# Minibinder variants against a PPOX class F420-dependent oxidoreductase

The target is a TIGR03667 family PPOX class F420-dependent oxidoreductase from the Terrabacteria group.

Target sequence: MTQRCTLRCMLNNKPHTRARLAADTVAWLTTVSAAGVPSTAPVWYMVDGEDSIILYSRDPSVRVRNIAANPNVSLALNSDPHGADIVVVNGTATIDPSIPSVVDNEAYLERYQARLAFHKWTPQWFAENYPAPIRITITSIRGK

Starting binder sequence: SKEKVKRAKKIAKRVEKFIAKLKKKGNPKGIKAAKEILADARDFIKNGSGEVDPYSIEVLLLWLEMDYEPE

The two are predicted to dock like this:
Amino acid sequence: MTQRCTLRCMLNNKPHTRARLAADTVAWLTTVSAAGVPSTAPVWYMVDGEDSIILYSRDPSVRVRNIAANPNVSLALNSDPHGADIVVVNGTATIDPSIPSVVDNEAYLERYQARLAFHKWTPQWFAENYPAPIRITITSIRGK
Amino acid sequence: SKEKVKRAKKIAKRVEKFIAKLKKKGNPKGIKAAKEILADARDFIKNGSGEVDPYSIEVLLLWLEMDYEPE
């Protein structure tokens, strides 16, 4: 069986690590400029299938400019207070127009509606301010 | 509350400095977003209360700053 190693074959499939990815919300996305300068900023990510993550971004932004120049990214979840329970995702990021606007993404709204409501941010306002849909194709997941 | 108004005043000062940075870089969408944050902070200061808590105003400012700095 000639196998292109699928992302699933290369990925950490530990149930805890996958549960953390499925459940966490705010994570830290690192992008790299054309000059090789890293930039880390918070995002509201969501796992989309087994091999990708989506998020919405301001455009223009440091993140969007960096991704256009260098698609390599790293997404880190918070650890516990002692530096354990680590989840880090590496992948490649693109602007993916096939991702619907936030207002039309029921799964994303279900995940984030309480946080939107807490801040008094409507889905329409969020879509207007975070219009750029980003897909991260996962190449590795490191955890525990 | 007086503590929340004090926080909103700190937010307003911080966003004013950020707008000045954005004007130097020529970022119209960033300036618009920052002016909306400033307006929310000033409204809270004027009224001593508001539907949008200064904590949420500050979160939005922090996220905006991270999206446009260090350009």

All structures are computer models, and every effect on binding is predicted from them rather than measured.

## W63F

Trp63, in the binder's third helix, rests against Pro42, Val43 and Trp44 on a target strand and also reaches Tyr130. Built into the starting design, the W63F mutation is predicted to loosen binding. The variant has no reliable bound model, so its contacts are unknown. Phenylalanine is still aromatic, but its single ring may cover too little of this hydrophobic patch.

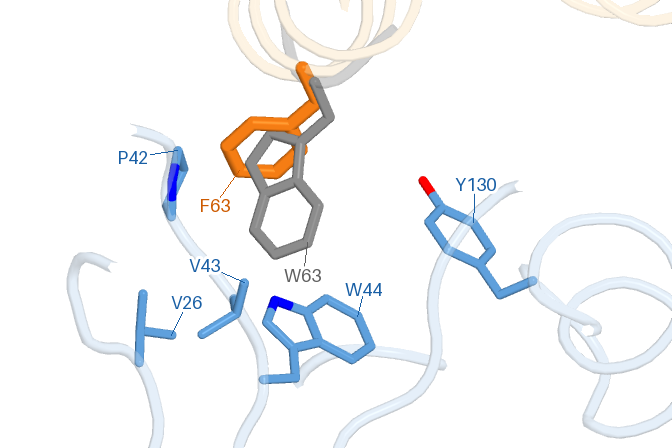
Close-up of W63F, with the old side chain in gray, the new one in orange, and target residues Val26, Pro42, Val43, Trp44 and Tyr130 in blue. These views use one predicted model apiece and draw its polar contacts as dashes; a bond that most other predictions lack is treated as absent in the text.

## S56D

Ser56, also in the binder's third helix, sits against the target's His119 and hydrogen-bonds to it. S56D probably impairs binding, and by a large margin. Again the complex cannot be modelled with confidence. Aspartate is bulkier than serine and normally cannot donate a hydrogen bond, and its charge may be costly to bury here.

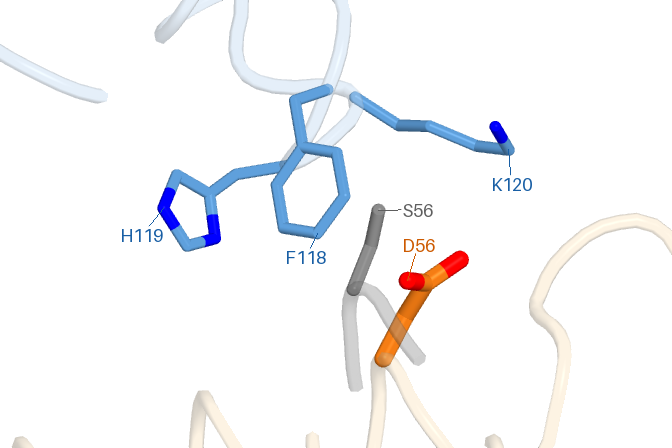
Close-up of S56D beside target residues Phe118, His119 and Lys120.

## E69Q

Glu69, in the binder's C-terminal tail, only grazes the target's Val62. The prediction for E69Q is no real difference. Glutamine brushes the target's Ser39 and Val62, which suggests that neither side chain is engaged enough for the charge to matter. The starting design remains the parent.

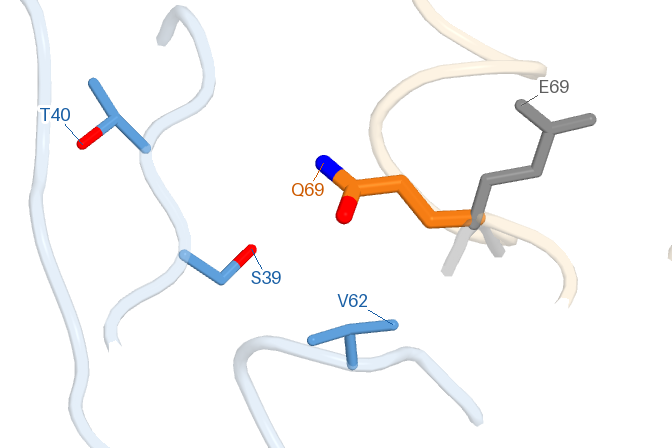
Close-up of E69Q with target residues Ser39, Thr40 and Val62.

## L60Q

Leu60, in the binder's third helix, lies against the target's Trp121 and Trp125. Introduced into the parent, the L60Q mutation tightens predicted binding, and this variant becomes the new parent.

Gln60 keeps the Trp121 contact and exchanges Trp125 for His119. Elsewhere, binder Ser56 gains contact with target Phe118, binder Trp63 trades target Tyr130 for Val26, and binder Asp67 no longer leans on target Arg58. A flexible amide may suit the partly polar surface around His119 better than a branched hydrocarbon, letting the helix settle slightly differently.

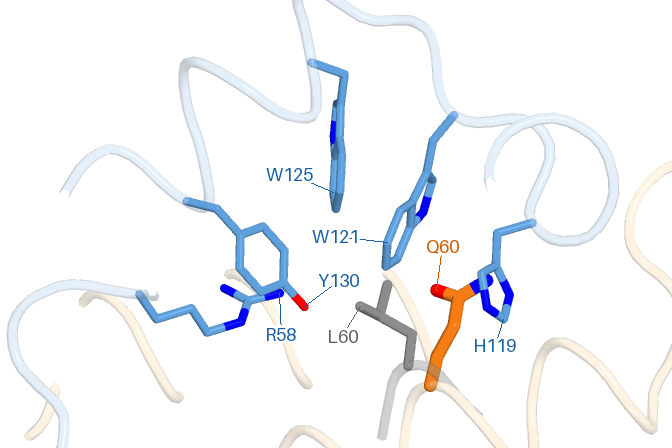
Close-up of L60Q among target residues Arg58, His119, Trp121, Trp125 and Tyr130.

## K23E

Lys23, in the binder's first helix, has no consistent contact with the target. K23E probably makes no difference to binding. Glutamate also stays clear of the target, so the charge reversal is likely too remote to matter. The mutation is not kept.

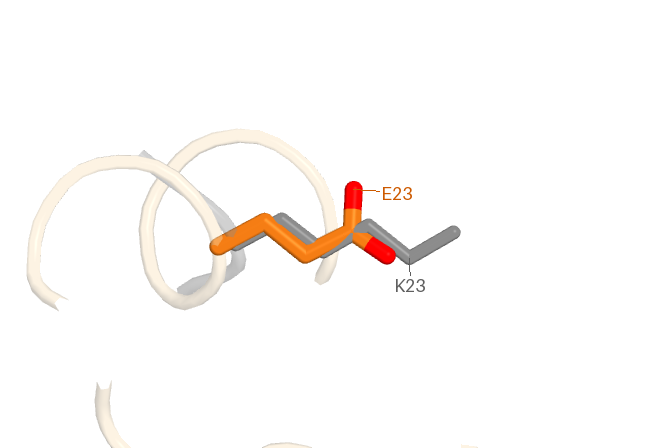
Close-up of K23E, with no target residue near enough to be drawn.

## E51L

Glu51, in the loop before the binder's third helix, makes only a glancing contact with the target's Lys120. For E51L, the computed call is no difference. Leucine rests more fully against Lys120, but a hydrophobic contact with a flexible lysine at the rim is probably worth little. The parent is unchanged.

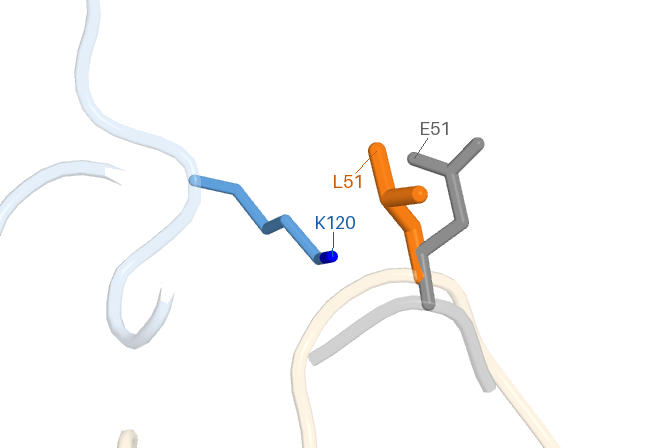
Close-up of E51L next to target Lys120.

## V52Y

Val52, the next residue in that binder loop, sits against the target's Lys120. Engineered into the parent, the V52Y mutation is expected to weaken binding.

Tyrosine keeps Lys120 and extends to the target's Trp121. Binder Asp67 and Tyr68 gain contacts with target Arg58 and Pro60 respectively, but binder Gln60 loses target His119. The longer side chain may nudge the helix out of its preferred position, at a cost the added contacts do not repay.

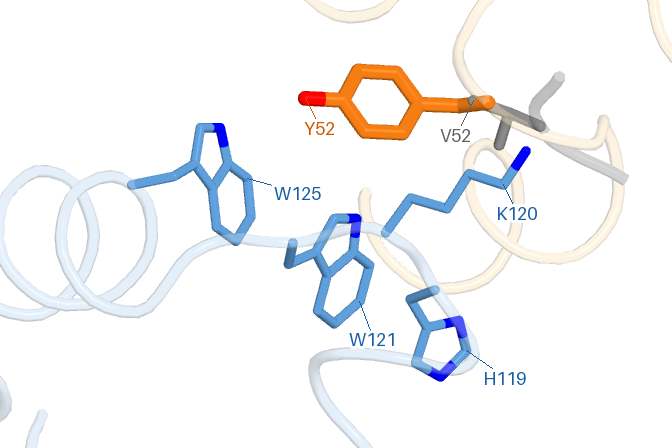
Close-up of V52Y with target residues His119, Lys120, Trp121 and Trp125.

## E51I

This variant puts a β-branched side chain in place of binder Glu51, which skims the target's Lys120. E51I probably leaves binding as it is. Like leucine, isoleucine settles against Lys120 with no apparent benefit, and the parent keeps its glutamate.

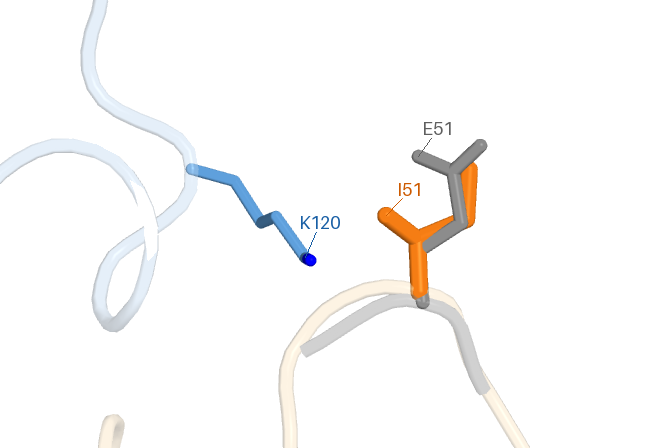
Close-up of E51I next to target Lys120.

## E51P

Here binder Glu51, lightly touching the target's Lys120, gives way to a residue that restricts the backbone. The predicted verdict on E51P is no difference. Proline makes the same faint contact, and the loop seems to accept the constraint without profiting from it. The mutation is not carried forward.

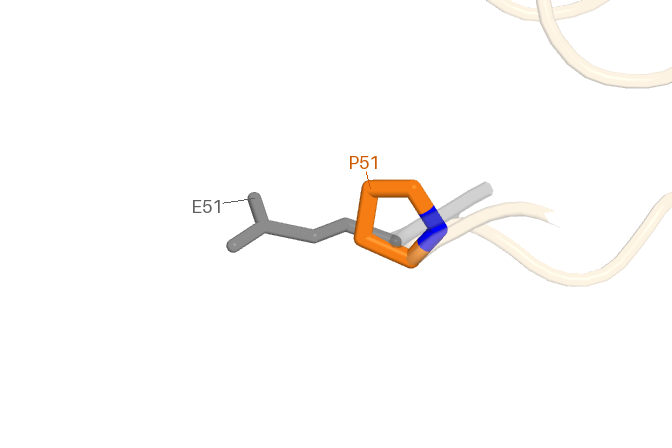
Close-up of E51P, with no target residue within drawing range.

## E69M

Glu69 in the binder's tail lies at the edge of the target's Val62. Placed in the parent, the E69M mutation preserves predicted binding. Methionine could in principle nestle against valine, but it too only grazes Val62, perhaps because the tail is loosely held. Glu69 stays.

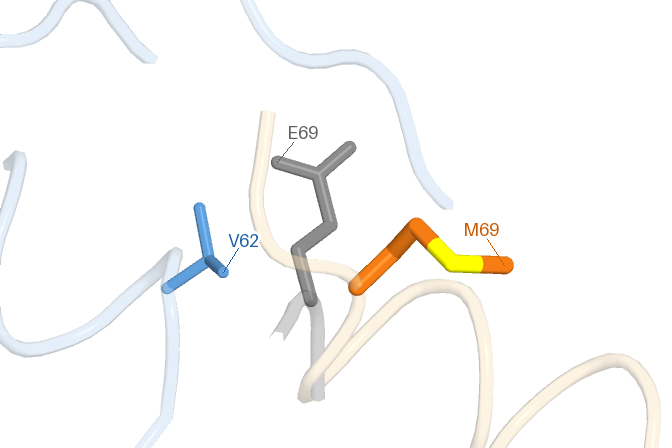
Close-up of E69M near target Val62.

## S56N

In the current parent, binder Ser56 touches the target's Phe118 and His119, and hydrogen-bonds both to the Phe118 backbone and to His119. S56N probably impairs binding.

Asparagine retains the Phe118 interactions but loses both the bond and the contact with His119. Binder Gln60 now hydrogen-bonds to His119, and binder Val59 reaches Phe118, without making up the deficit. Together with S56D, this suggests that the site needs serine's small hydroxyl, and that charge is not the only problem with aspartate.

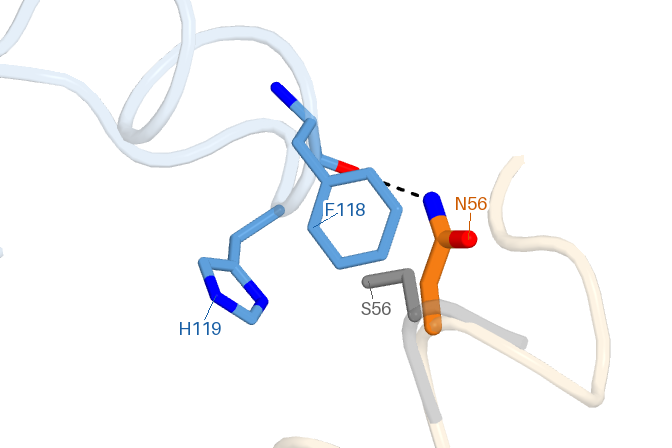
Close-up of S56N beside target residues Phe118 and His119.

## E51K

This mutation reverses the charge of binder Glu51, which just reaches the target's Lys120. For E51K, the prediction is again no difference. The new lysine is in equally slight contact with Lys120, so any attraction from glutamate seems to count for little. The parent stands.

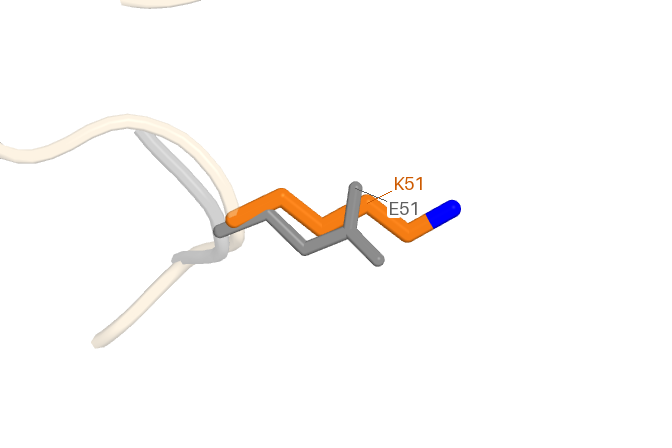
Close-up of E51K, with no target residue close enough to appear.

## M66Q

Met66, near the end of the binder's third helix, covers the target's Ala41 and Pro42. Introduced into the parent, the M66Q mutation is predicted to preserve binding, and it is not adopted.

Glutamine only brushes the target's Thr40, Ala41 and Val62. Binder Asp67 regains contact with target Arg58 and forms a salt bridge to it, while binder Tyr68 loses its hydrogen bond to the backbone of target Pro60. These changes may cancel, or the methionine contact may simply contribute little.

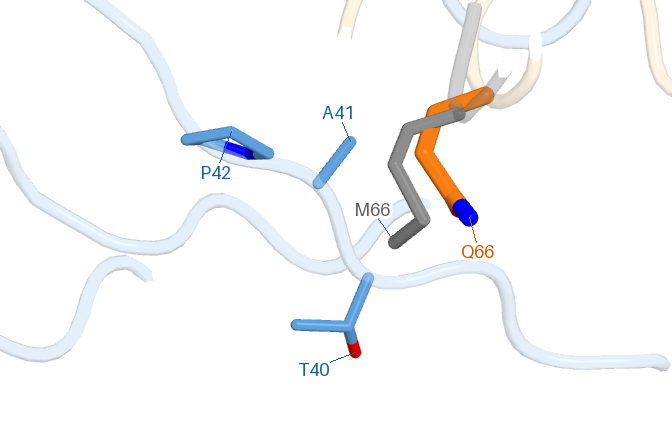
Close-up of M66Q with target residues Thr40, Ala41 and Pro42.

## A33Y

Ala33, in the binder's second helix, is in marginal contact with the target's Arg58. A33Y probably weakens binding. Tyrosine lies against Arg58, and binder Tyr68 gains contact with target Pro60. Aromatic rings often pair well with arginine, so the contacts do not explain the result, though the bulk may be hard to accommodate.

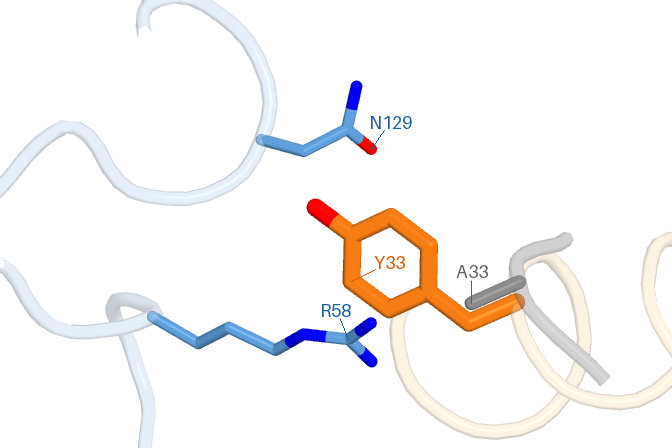
Close-up of A33Y with target residues Arg58 and Asn129.

## V52E

Binder Val52, resting against the target's Lys120, is exchanged for an acidic residue. The computed call on V52E is worse binding.

Glutamate forms no salt bridge with Lys120, leaving it to hydrogen-bond with the target's Trp121. Contacts shift along the helix: binder Tyr55, Val59 and Gln60 gain target His119, Trp121 and Trp125 respectively, while Ser56 loses its packing against Phe118 and Gln60 its contact with His119. Both replacements for Val52 reach Trp121 and separate Gln60 from His119, which suggests that a compact residue here helps keep the helix seated.

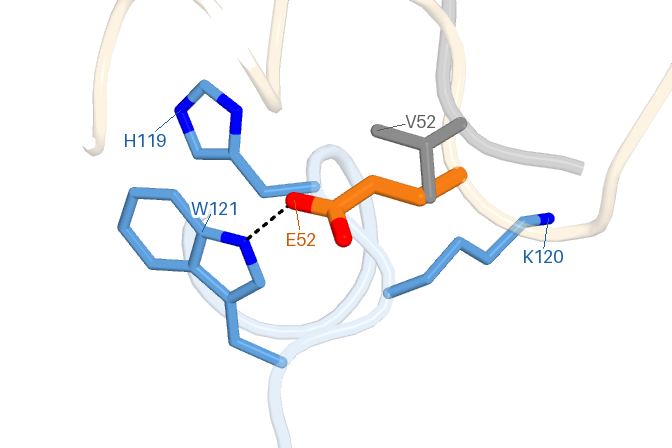
Close-up of V52E with target residues His119, Lys120 and Trp121.

## D67S

Asp67, at the end of the binder's third helix, forms a salt bridge with the target's Arg63 and a backbone-to-backbone hydrogen bond with its Val62. Engineered into the parent, the D67S mutation is predicted to tighten binding, and this variant becomes the parent.

Serine keeps the backbone bond and gives up the salt bridge. The tail rearranges: binder Glu69 forms a salt bridge with target Arg65, while binder Tyr68 loses its contacts with target Arg58 and Ser61 and its bond to the Pro60 backbone. A small neutral residue may be easier to fit against the target and may free the tail to reach Arg65, although the contacts alone do not establish the cause.

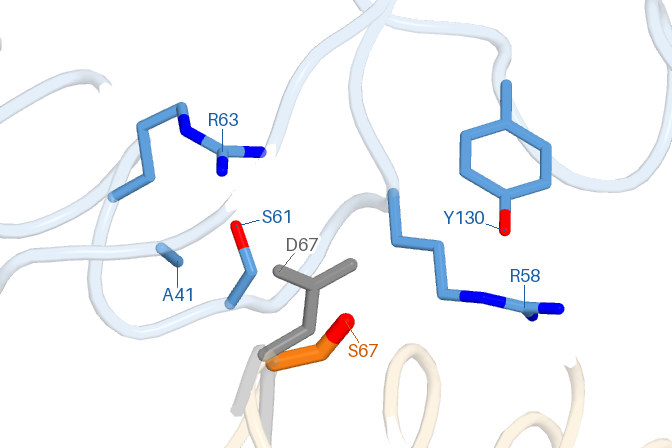
Close-up of D67S among target residues Ala41, Arg58, Ser61, Arg63 and Tyr130.

## E71M

Glu71, the binder's last residue, pairs with the target's Arg65 in the starting design but has no lasting target contact in the current parent. E71M probably has no effect on binding. Methionine finds no partner either, as might be expected of a mobile chain end, and it is not kept.

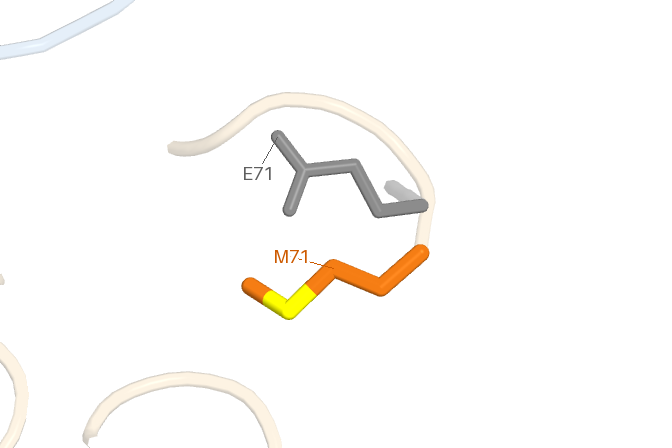
Close-up of E71M, with no target residue near enough to be shown.

## E51R

Binder Glu51, still only skimming the target's Lys120, is replaced by arginine. For E51R, the prediction is worse binding.

Arginine lies along Lys120 and hydrogen-bonds to its backbone, and binder Ser67 gains contact with target Arg58. These additions do not account for the loss. Positive charge alone is an unlikely cause, since lysine is tolerated in the previous parent, but the new backbone bond may hold the loop in a less favorable position.

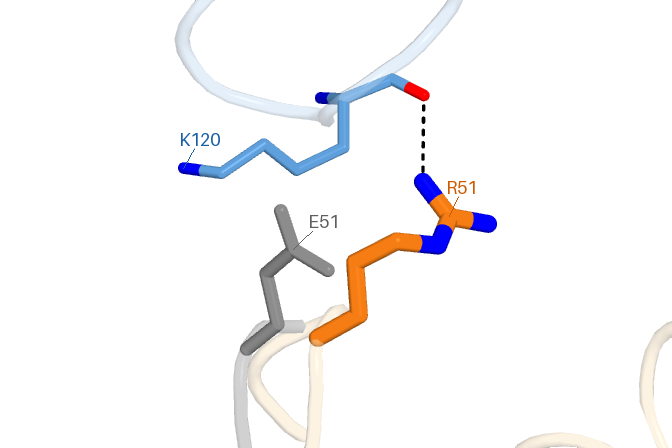
Close-up of E51R next to target Lys120.

## The resulting design

The best design carries L60Q and D67S. Its interface is modelled with confidence, and it is predicted to bind far better than the starting design.

Final binder sequence: SKEKVKRAKKIAKRVEKFIAKLKKKGNPKGIKAAKEILADARDFIKNGSGEVDPYSIEVQLLWLEMSYEPE

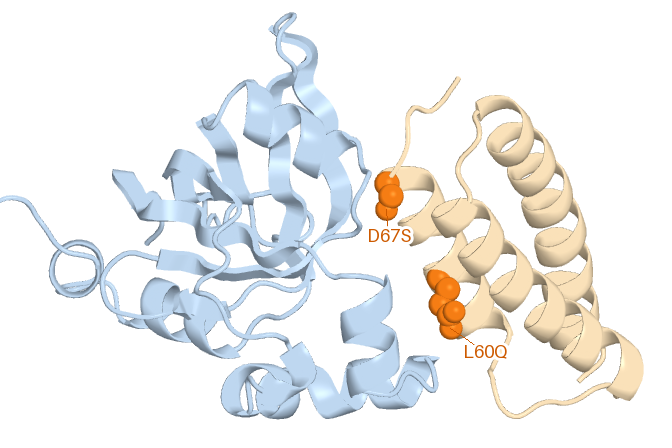
The whole final complex, with the target in pale blue, the binder in pale orange, and the side chains that differ from the start as orange spheres.

## What the target wants from a binder

The predictions favor a helix that spans two target surfaces, the Phe118 to Trp121 segment and the hydrophobic patch of Val26, Pro42, Val43 and Trp44. At the first, they favor a small hydroxyl at binder position 56, bonding to the Phe118 backbone and His119, and glutamine over leucine at 60. Compact Val52 sits against Lys120, while binder Tyr55 and Val59 add contacts that are untested by mutation. At the second surface, they favor the large tryptophan ring at binder position 63. Neighboring Met66 also touches this strand but can give way to glutamine.

At the end of the helix, the models prefer serine to aspartate at binder position 67, with the backbone bond to target Val62 intact. Binder Leu64, also untested, rests on target Arg58, and Glu69 pairs with target Arg65. Position 69 tolerates substitution before that salt bridge forms and is not varied afterwards. Binder positions 23 and 71 accept the changes tried, as does 51 apart from arginine.

The predictions argue against aspartate or asparagine at binder position 56, phenylalanine at 63, tyrosine or glutamate at 52, tyrosine at 33 and arginine at 51. Extra contacts at the rim bring no predicted gain in these variants, and they can come at the expense of the fit around the target's His119.